# Reshaping a minibinder against ribosomal protein bL21

The target was large ribosomal subunit protein bL21, from bacterial candidate phyla.

Target sequence: MSKYAIIETGGKQYRVEEGQPVITERLPDSQAGSKVAFDRVLVIGAEGKTKIGQPYVKGAKVSGTVAAEFKGEKIKVFKYKRKTRQARRRGHRQIYTKTLIQEIRG

Starting binder sequence: DIPLKKTIGALMILLPYDDEDDVEAYRELVRLLRQAVREARDPDFRRRSRRDLRHYQRELREAERRQ

Predicted structure:
């Protein structure tokens, strides 16, 4: 039986599971090997029971270790006013952090 | 509306992956969606909540039958 949680980081929500990776937007000041903790936990599910926060589950924490940081695919950033023939590409690539979730406590 | 949106969103992400059909979690989601339909100030959120309420009421009934 695995614990699941929904965490909030960087204004986004992610489903995490003990022993599984999660991919999030970049976590500041982290690198492969860094220990990280997420304290904004919205919901915890375990053994058929669900703890539901209001909005955060009190005393809950999800911990893990960063496995990698990587760039995603480039995305187009367009400004199409009188310039439909000119796509302004910035080479923008989102930076993501892959974190191995080790413990969901709460 | 923000705390309500967060909790509703989190439950909607979690519940499809819950193999044991936590009926209490479905009941709480339906309760929160009813609250959103009744009280939310954001009209887009209220509209989405009404659609989702119809869906999750059906899901709740099915989960209750399997209890």
């Amino acid at each position: 039986m695995s614990k699941y949680a929904i965490i909030e980081t960087g204004g986004k929500q992610y489903r995490v599971e003990e022993g599984q990776p999660v991919i999030t937007e970049r976590l500041p000041d982290s690198q492969a090997g860094s220990k990280v903790a997420f304290d904004r936990v919205l919901v915890i599910g375990a053994e058929g029971k669900t703890k539901i926060g209001q909005p955060y589950v009190k005393g809950a924490k999800v911990s893990g270790t960063v496995a990698a940081e990587f760039k995603g695919e480039k995305i187009k950033v367009f400004k199409y006013k009188r310039k439909t023939r000119q796509a302004r590409r910035r080479g923008h690539r989102q930076i993501y952090t892959k974190t191995l979730i080790q413990e969901i406590r709460g | 509306d923000i705390p309500l949106k967060k909790t509703i969103g989190a439950l909607m992400i979690l519940l499809p992956y819950d193999d044991e059909d936590d009926v209490e979690a479905y009941r709480e989601l339906v309760r929160l969606l009813r609250q959103a339909v009744r009280e939310a100030r954001d009209p887009d959120f209220r509209r989405r909540s009404r659609r989702d309420l119809r869906h999750y009421q059906r899901e709740l009934r099915e989960a209750e039958r399997r209890q």

All structures and binding changes here were computed for each design, not measured.

## The first helix and the loop after it

The first design changed binder Ala10 to Leu, and the predicted verdict was a large loss. Ala10, in the first helix, had nestled against target Ile6, Leu42 and Val43 while its backbone hydrogen-bonded to target Gln13. With leucine, the binder could not be placed reliably, suggesting that this hydrophobic spot had little spare room.

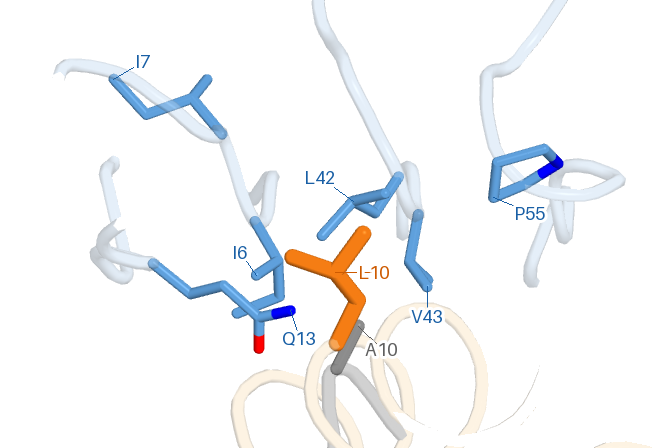
Ala10 to Leu, overlaid on the earlier pose, with the old side chain gray, the new one orange and target residues including Ile6, Leu42 and Val43 blue. These views use one predicted model apiece and draw its polar contacts as dashes; the text goes by what most predictions agree on, which may be fewer bonds.

When the binder took on Glu20 to Asp, its predicted engagement with the target was preserved. This loop glutamate had only grazed target Met1 and Gly48, and the shorter aspartate found no lasting partner. Some packing against target Val43 and Thr50 disappeared elsewhere, at no evident cost. The starting design remained the running best.

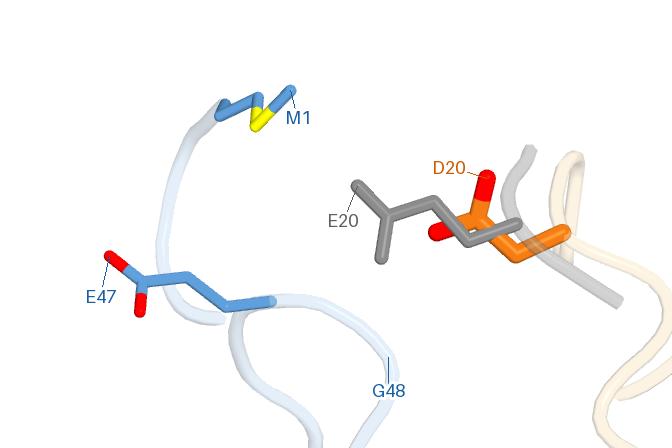
Glu20 to Asp, near target Met1, Glu47 and Gly48.

With Glu20 changed to Val, the complex was predicted to form more readily, and this became the running best. Valine rested against target Tyr4, whose aromatic ring plausibly suited a nonpolar neighbor better than either acid. Binder Ile13 also reached target Gln13 and binder Asp19 formed a salt bridge with target Arg15, although binder Lys6 lost its hydrogen bond to target Tyr56.

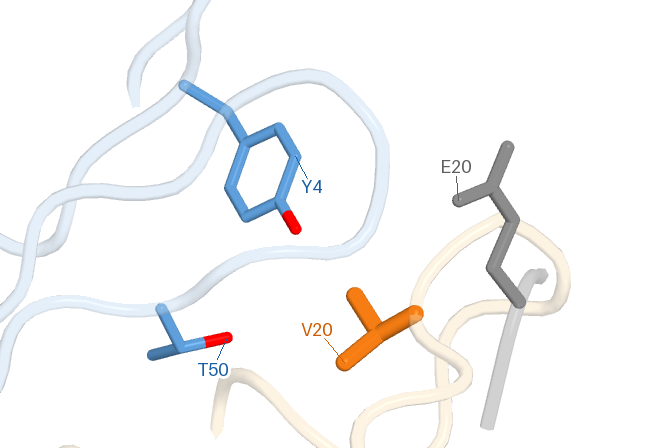
Glu20 to Val beside target Tyr4 and Thr50, with the old binder overlaid on the new pose.

## The helix faces toward the target's strands

Given Glu28 to Trp, the binder was expected to bind much less readily. Both side chains reached from the second helix to target Ile52. Binder Glu24 gained contacts with target Lys49 and Thr50, but hydrogen bonds vanished between the binder's Lys6 backbone and target Gln13, and between binder Asp22 and the target's Thr50 backbone. Fitting the bulky ring may have disturbed both helices.

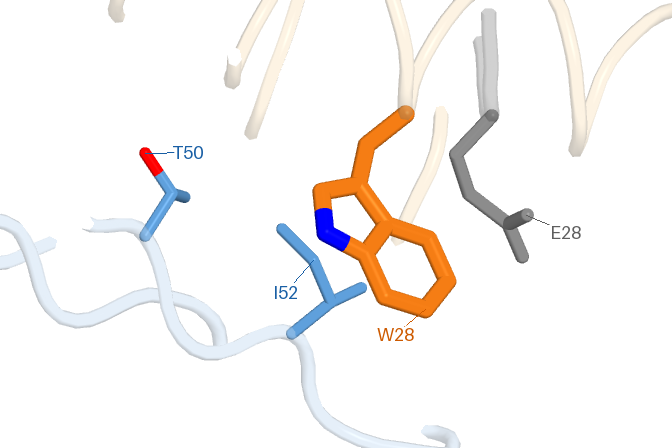
Glu28 to Trp, with target Thr50 and Ile52.

Predicted binding after Leu11 to Tyr was far weaker. Binder Leu11 had leaned on target Ile52 from the first helix, a natural pairing of branched, oily side chains. Tyrosine left no trustworthy bound arrangement, perhaps because its rigid ring and polar hydroxyl did not fit there.

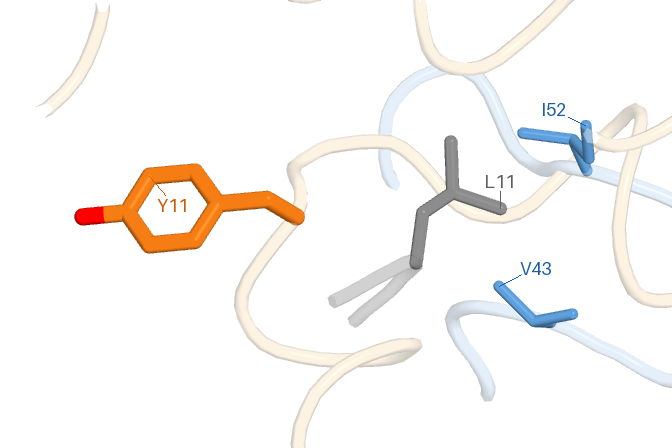
Leu11 to Tyr, overlaid on the earlier pose beside target Val43 and Ile52.

The Lys6 to Gly variant was predicted to bind less strongly. Binder Lys6 had lain against target Glu8 and Pro55, forming a salt bridge with the glutamate. Glycine kept only the backbone hydrogen bond to target Gln13. The binder shifted, gaining contacts with target Thr50 and Ile52 but losing others with Pro55 and Arg15, so the lysine probably helped hold it in position.

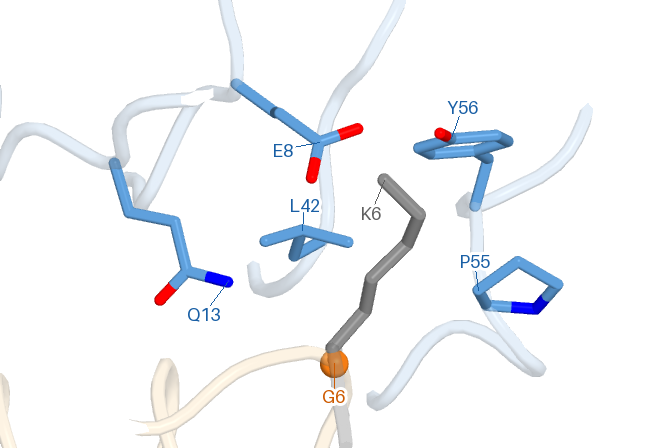
Lys6 to Gly, with target Glu8, Gln13 and Pro55.

Pairing Ala10 to Leu with Leu14 to Tyr brought a large predicted loss. Binder Leu14 had covered target Tyr4, Ile6 and Val43, a helical turn from Ala10, and the new design had no dependable placement. Leucine at position 10 had already done similar damage alone, so the tyrosine's effect remained unknown.

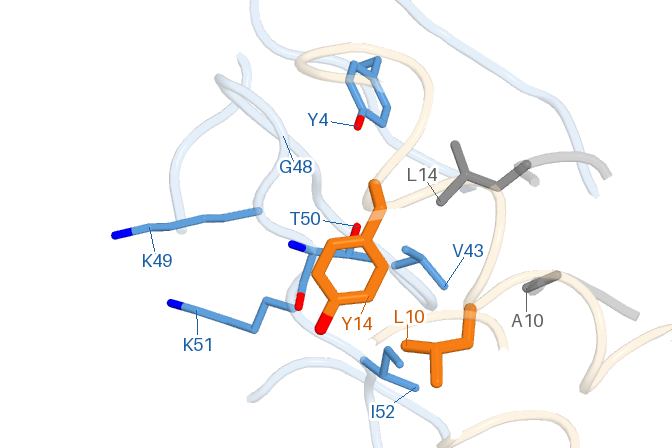
Leu14 to Tyr and Ala10 to Leu, overlaid on the earlier pose, with target Tyr4, Val43 and Ile52.

When the binder took on Gly9 to Arg, its modelled engagement was enhanced, and the change joined Val20 in the running best. Glycine had hardly reached target Gln13, whereas arginine's long side chain lay against it. That added contact may explain the gain. Arginine also favors a helix more than glycine does, which could have steadied this stretch.

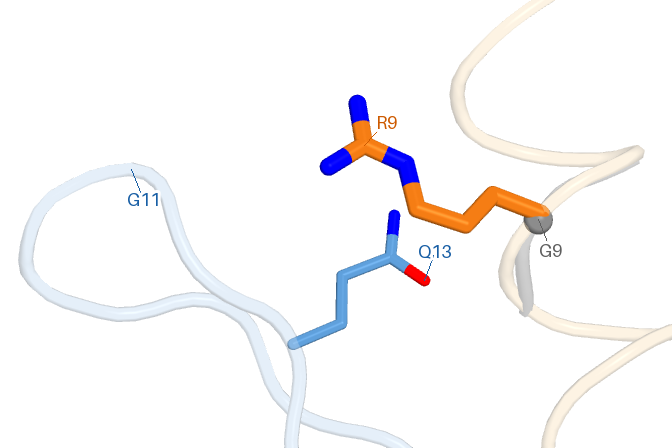
Gly9 to Arg, beside target Gly11 and Gln13.

With Ala10 changed to Glu and Tyr17 to Gln, the complex was predicted to form far less readily. Binder Ala10 had touched target Ile6 and Leu42, and the loop's Tyr17 had rested on target Arg15. No convincing pose remained. Pushing a charge into the hydrophobic patch was a likely cause, though losing the aromatic ring could also have mattered.

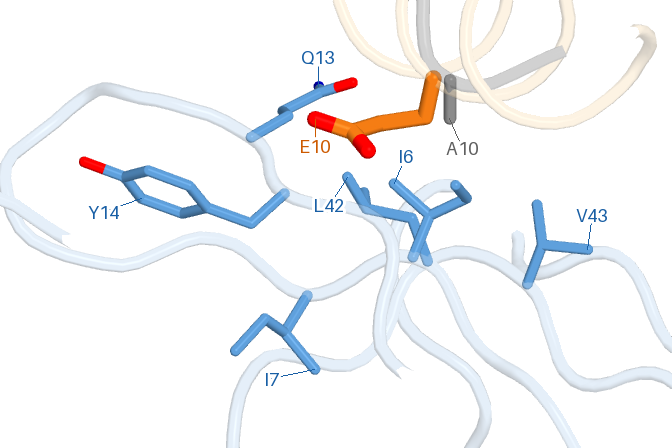
Ala10 to Glu, overlaid on the earlier pose among target Ile6, Leu42 and Val43.

Carrying Lys6 to Met and Arg9 to Lys, the binder was expected to bind much less readily. Methionine touched target Glu8 and Tyr56, but lost the contact with Pro55 and could not form a salt bridge. Binder Lys9 still met target Gln13. The missing charge at position 6 seemed the likelier explanation, but this design could not separate the two changes.

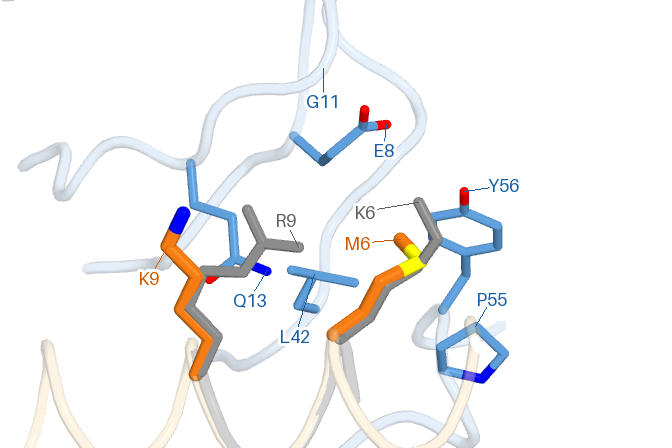
Lys6 to Met and Arg9 to Lys, with target Glu8, Gln13, Pro55 and Tyr56.

## From the loop back along the first helix

Computed binding after Asp19 to Lys was about the same, so the running best kept aspartate. Binder Asp19 had paired with target Arg15 while sitting near the like charge of target Glu17. Lysine bridged to Glu17 instead, adding packing and a backbone hydrogen bond with target Tyr4. With both charges nearby, the target apparently offered a partner for either sign.

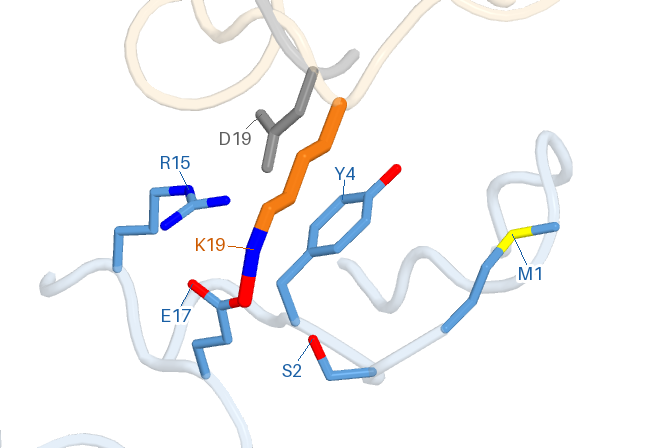
Asp19 to Lys, with target Tyr4, Arg15 and Glu17.

The Ala10 to Gly variant was predicted to bind far less strongly. Without alanine's methyl group, the position only brushed target Ile6, Leu42 and Val43. The backbone hydrogen bonds from binder positions 6 and 10 to target Gln13 disappeared, and new contacts elsewhere did not compensate. Glycine probably left a gap and loosened the helix, making too small a residue costly as well.

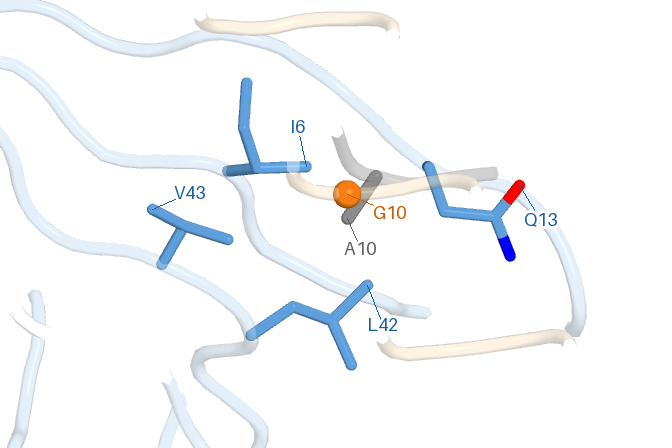
Ala10 to Gly, facing target Ile6, Gln13, Leu42 and Val43.

For Pro3 to Leu together with Thr7 to Asn, the computed verdict was a large loss. Leucine retained proline's contact with target Pro55. Asparagine also touched Pro55 and hydrogen-bonded to the target backbone at Gly53 and Pro55, where threonine had made only glancing contact. The contacts did not explain this loss, and neither change was tested alone.

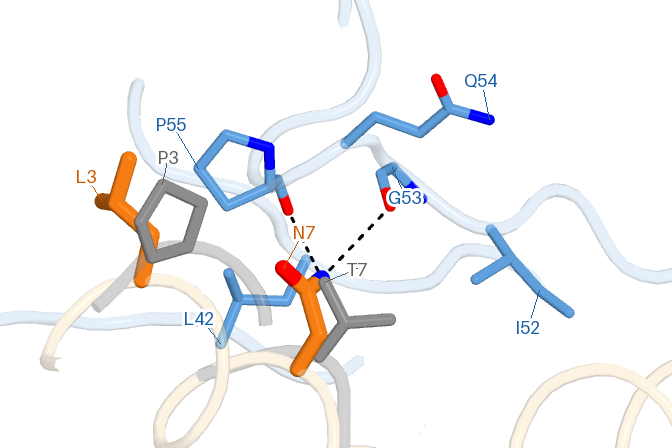
Thr7 to Asn and Pro3 to Leu, near target Ile52, Gly53 and Pro55.

When the binder took on Lys6 to Ser, its predicted engagement was severely impaired. Serine hydrogen-bonded to target Glu8 and touched target Leu42, but the salt bridge and Pro55 contact were gone, as were the backbone hydrogen bonds to target Gln13. A short, neutral side chain seemed a poor substitute for lysine's reach and charge.

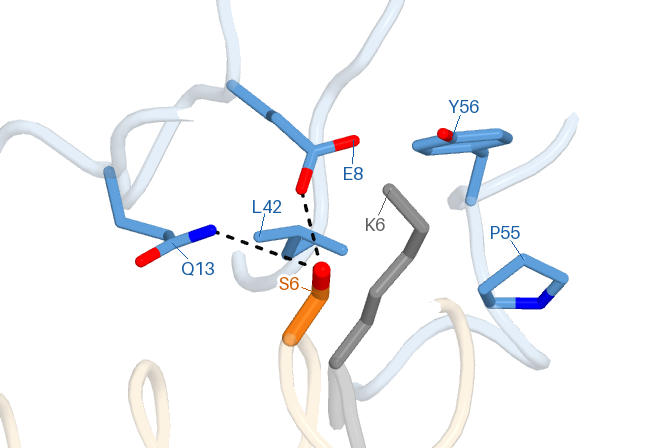
Lys6 to Ser, with target Glu8, Gln13, Leu42 and Pro55.

With Lys6 changed to Thr and Leu11 to Asn, the complex was expected to form far less readily. The design removed the charge facing target Glu8 and put a polar amide where leucine had met target Ile52. No reliable pose emerged, and either change could have been responsible.

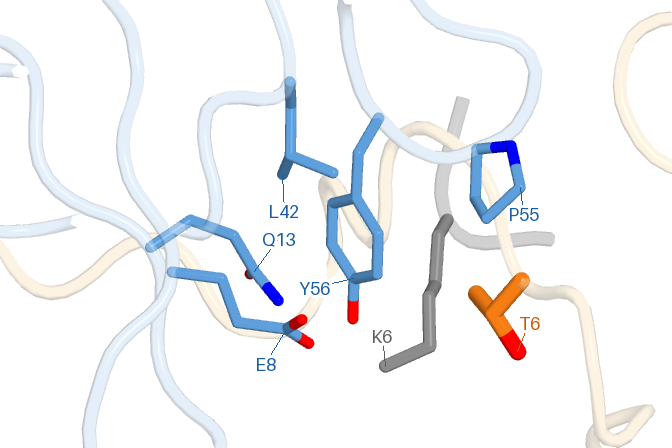
Lys6 to Thr, with target Glu8, Gln13 and Pro55.

## Positions across both helices

Given Ala10 to Tyr and Asp22 to Asn, the binder was predicted to bind much less readily. Binder Asp22, in the second helix, had hydrogen-bonded to target Thr50, but the new design's placement was too uncertain to show what asparagine did. A large ring crowding alanine's spot by target Ile6 and Leu42 would fit the earlier results, though it was not tested separately.

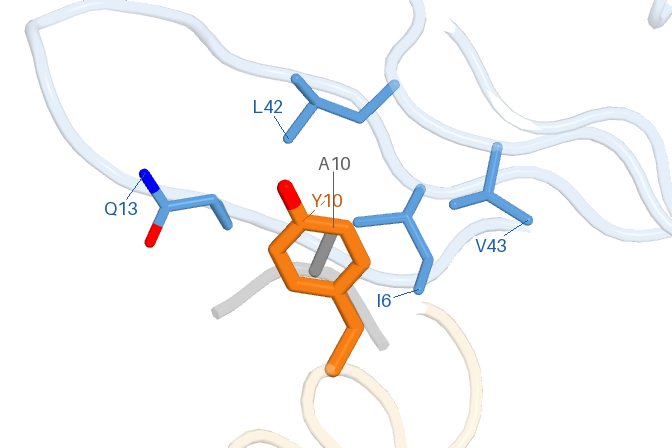
Ala10 to Tyr, with target Ile6, Gln13, Leu42 and Val43.

Predicted binding after Asp22 to His and Glu28 to Asn was stronger, and both changes entered the running best. Histidine gave up the hydrogen bonds to target Thr50 and found no stable partner, while asparagine stayed against target Ile52. Binder Glu24 now hydrogen-bonded to Thr50, and binder Val20 left target Tyr4. Removing two negative charges from an acidic stretch may have helped, but the contacts gave no clear explanation, and neither change could be credited alone.

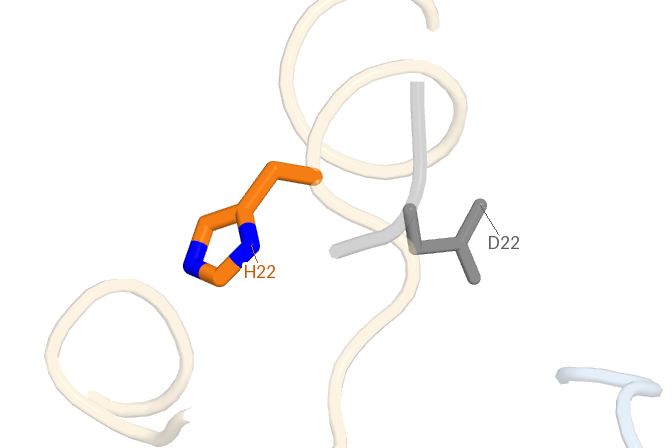
Asp22 to His, with the old binder overlaid on the new pose and no target residue near enough to draw.

The variant with Lys6 to Thr and Tyr17 to Trp was predicted to bind far less strongly. Tryptophan kept tyrosine's contact with target Arg15. Threonine touched target Leu42 and Pro55 but lost lysine's bonds to target Glu8, Gln13 and Tyr56, and binder Ala10 lost its bond to Gln13 too. This resembled the serine result, although tryptophan may have contributed.

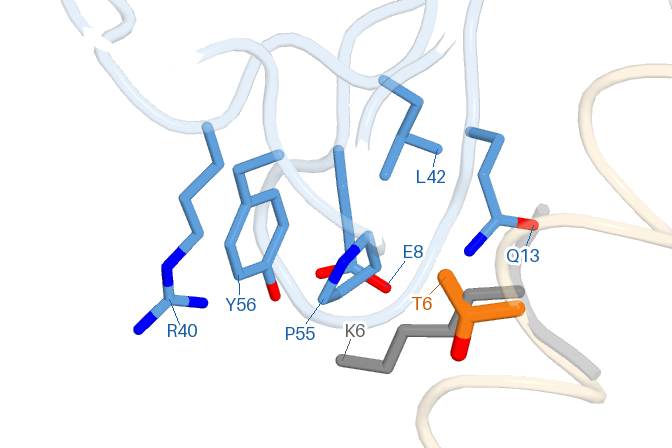
Lys6 to Thr, among target Glu8, Gln13, Leu42, Pro55 and Tyr56.

For Pro3 to Asp, the predicted verdict was neutral, and the running best kept proline. Aspartate sat against target Pro55 as proline had, suggesting some tolerance near the start of the helix. Binder Thr7 lost a hydrogen bond to the backbone of target Gly53 without an evident penalty.

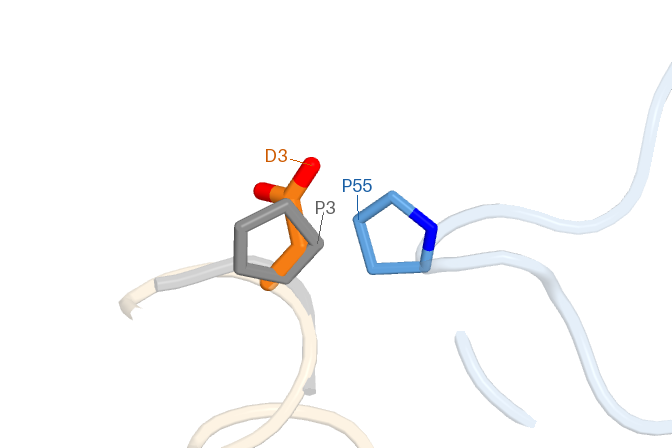
Pro3 to Asp, beside target Pro55.

## The whole interface

The best design overall combined Gly9 to Arg, Glu20 to Val, Asp22 to His and Glu28 to Asn. Its predicted binding was far better than that of the starting design, and its interface was modelled with confidence.

Best binder sequence: DIPLKKTIRALMILLPYDDVDHVEAYRNLVRLLRQAVREARDPDFRRRSRRDLRHYQRELREAERRQ

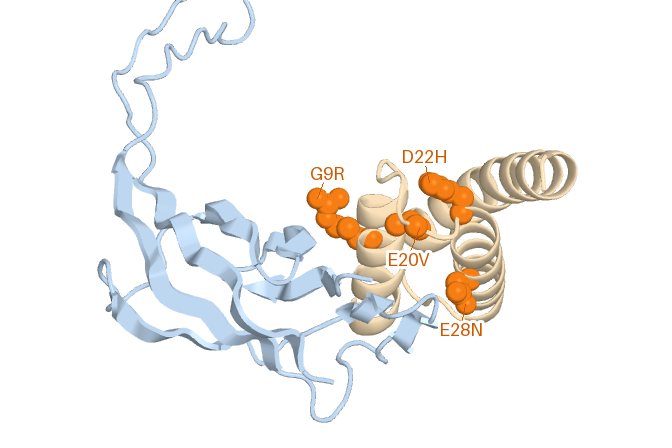
The whole final complex, with the target pale blue, the binder pale orange and the side chains that differ from the start as orange spheres.

The predictions favored a binder anchored by its first helix. The clearest preferences were alanine at position 10, against target Ile6 and Leu42, and a long, positive lysine at position 6, beside target Glu8 and Pro55. Binder Leu11, Ile13 and Leu14 supplied nonpolar contact across target Ile52, Ile6 and Tyr4, while arginine at position 9 did better than glycine beside target Gln13.

In the binder's loop, valine was favored over an acid at position 20, position 19 accepted either charge, and Tyr17 rested on target Arg15. In the second helix, His22 and Asn28 were favored as a pair over the original acids.

The predictions argued against shrinking or enlarging binder Ala10, replacing Lys6 with a neutral residue, combining Leu3 with Asn7, or putting a bulky aromatic ring at position 11 or 28, opposite target Ile52.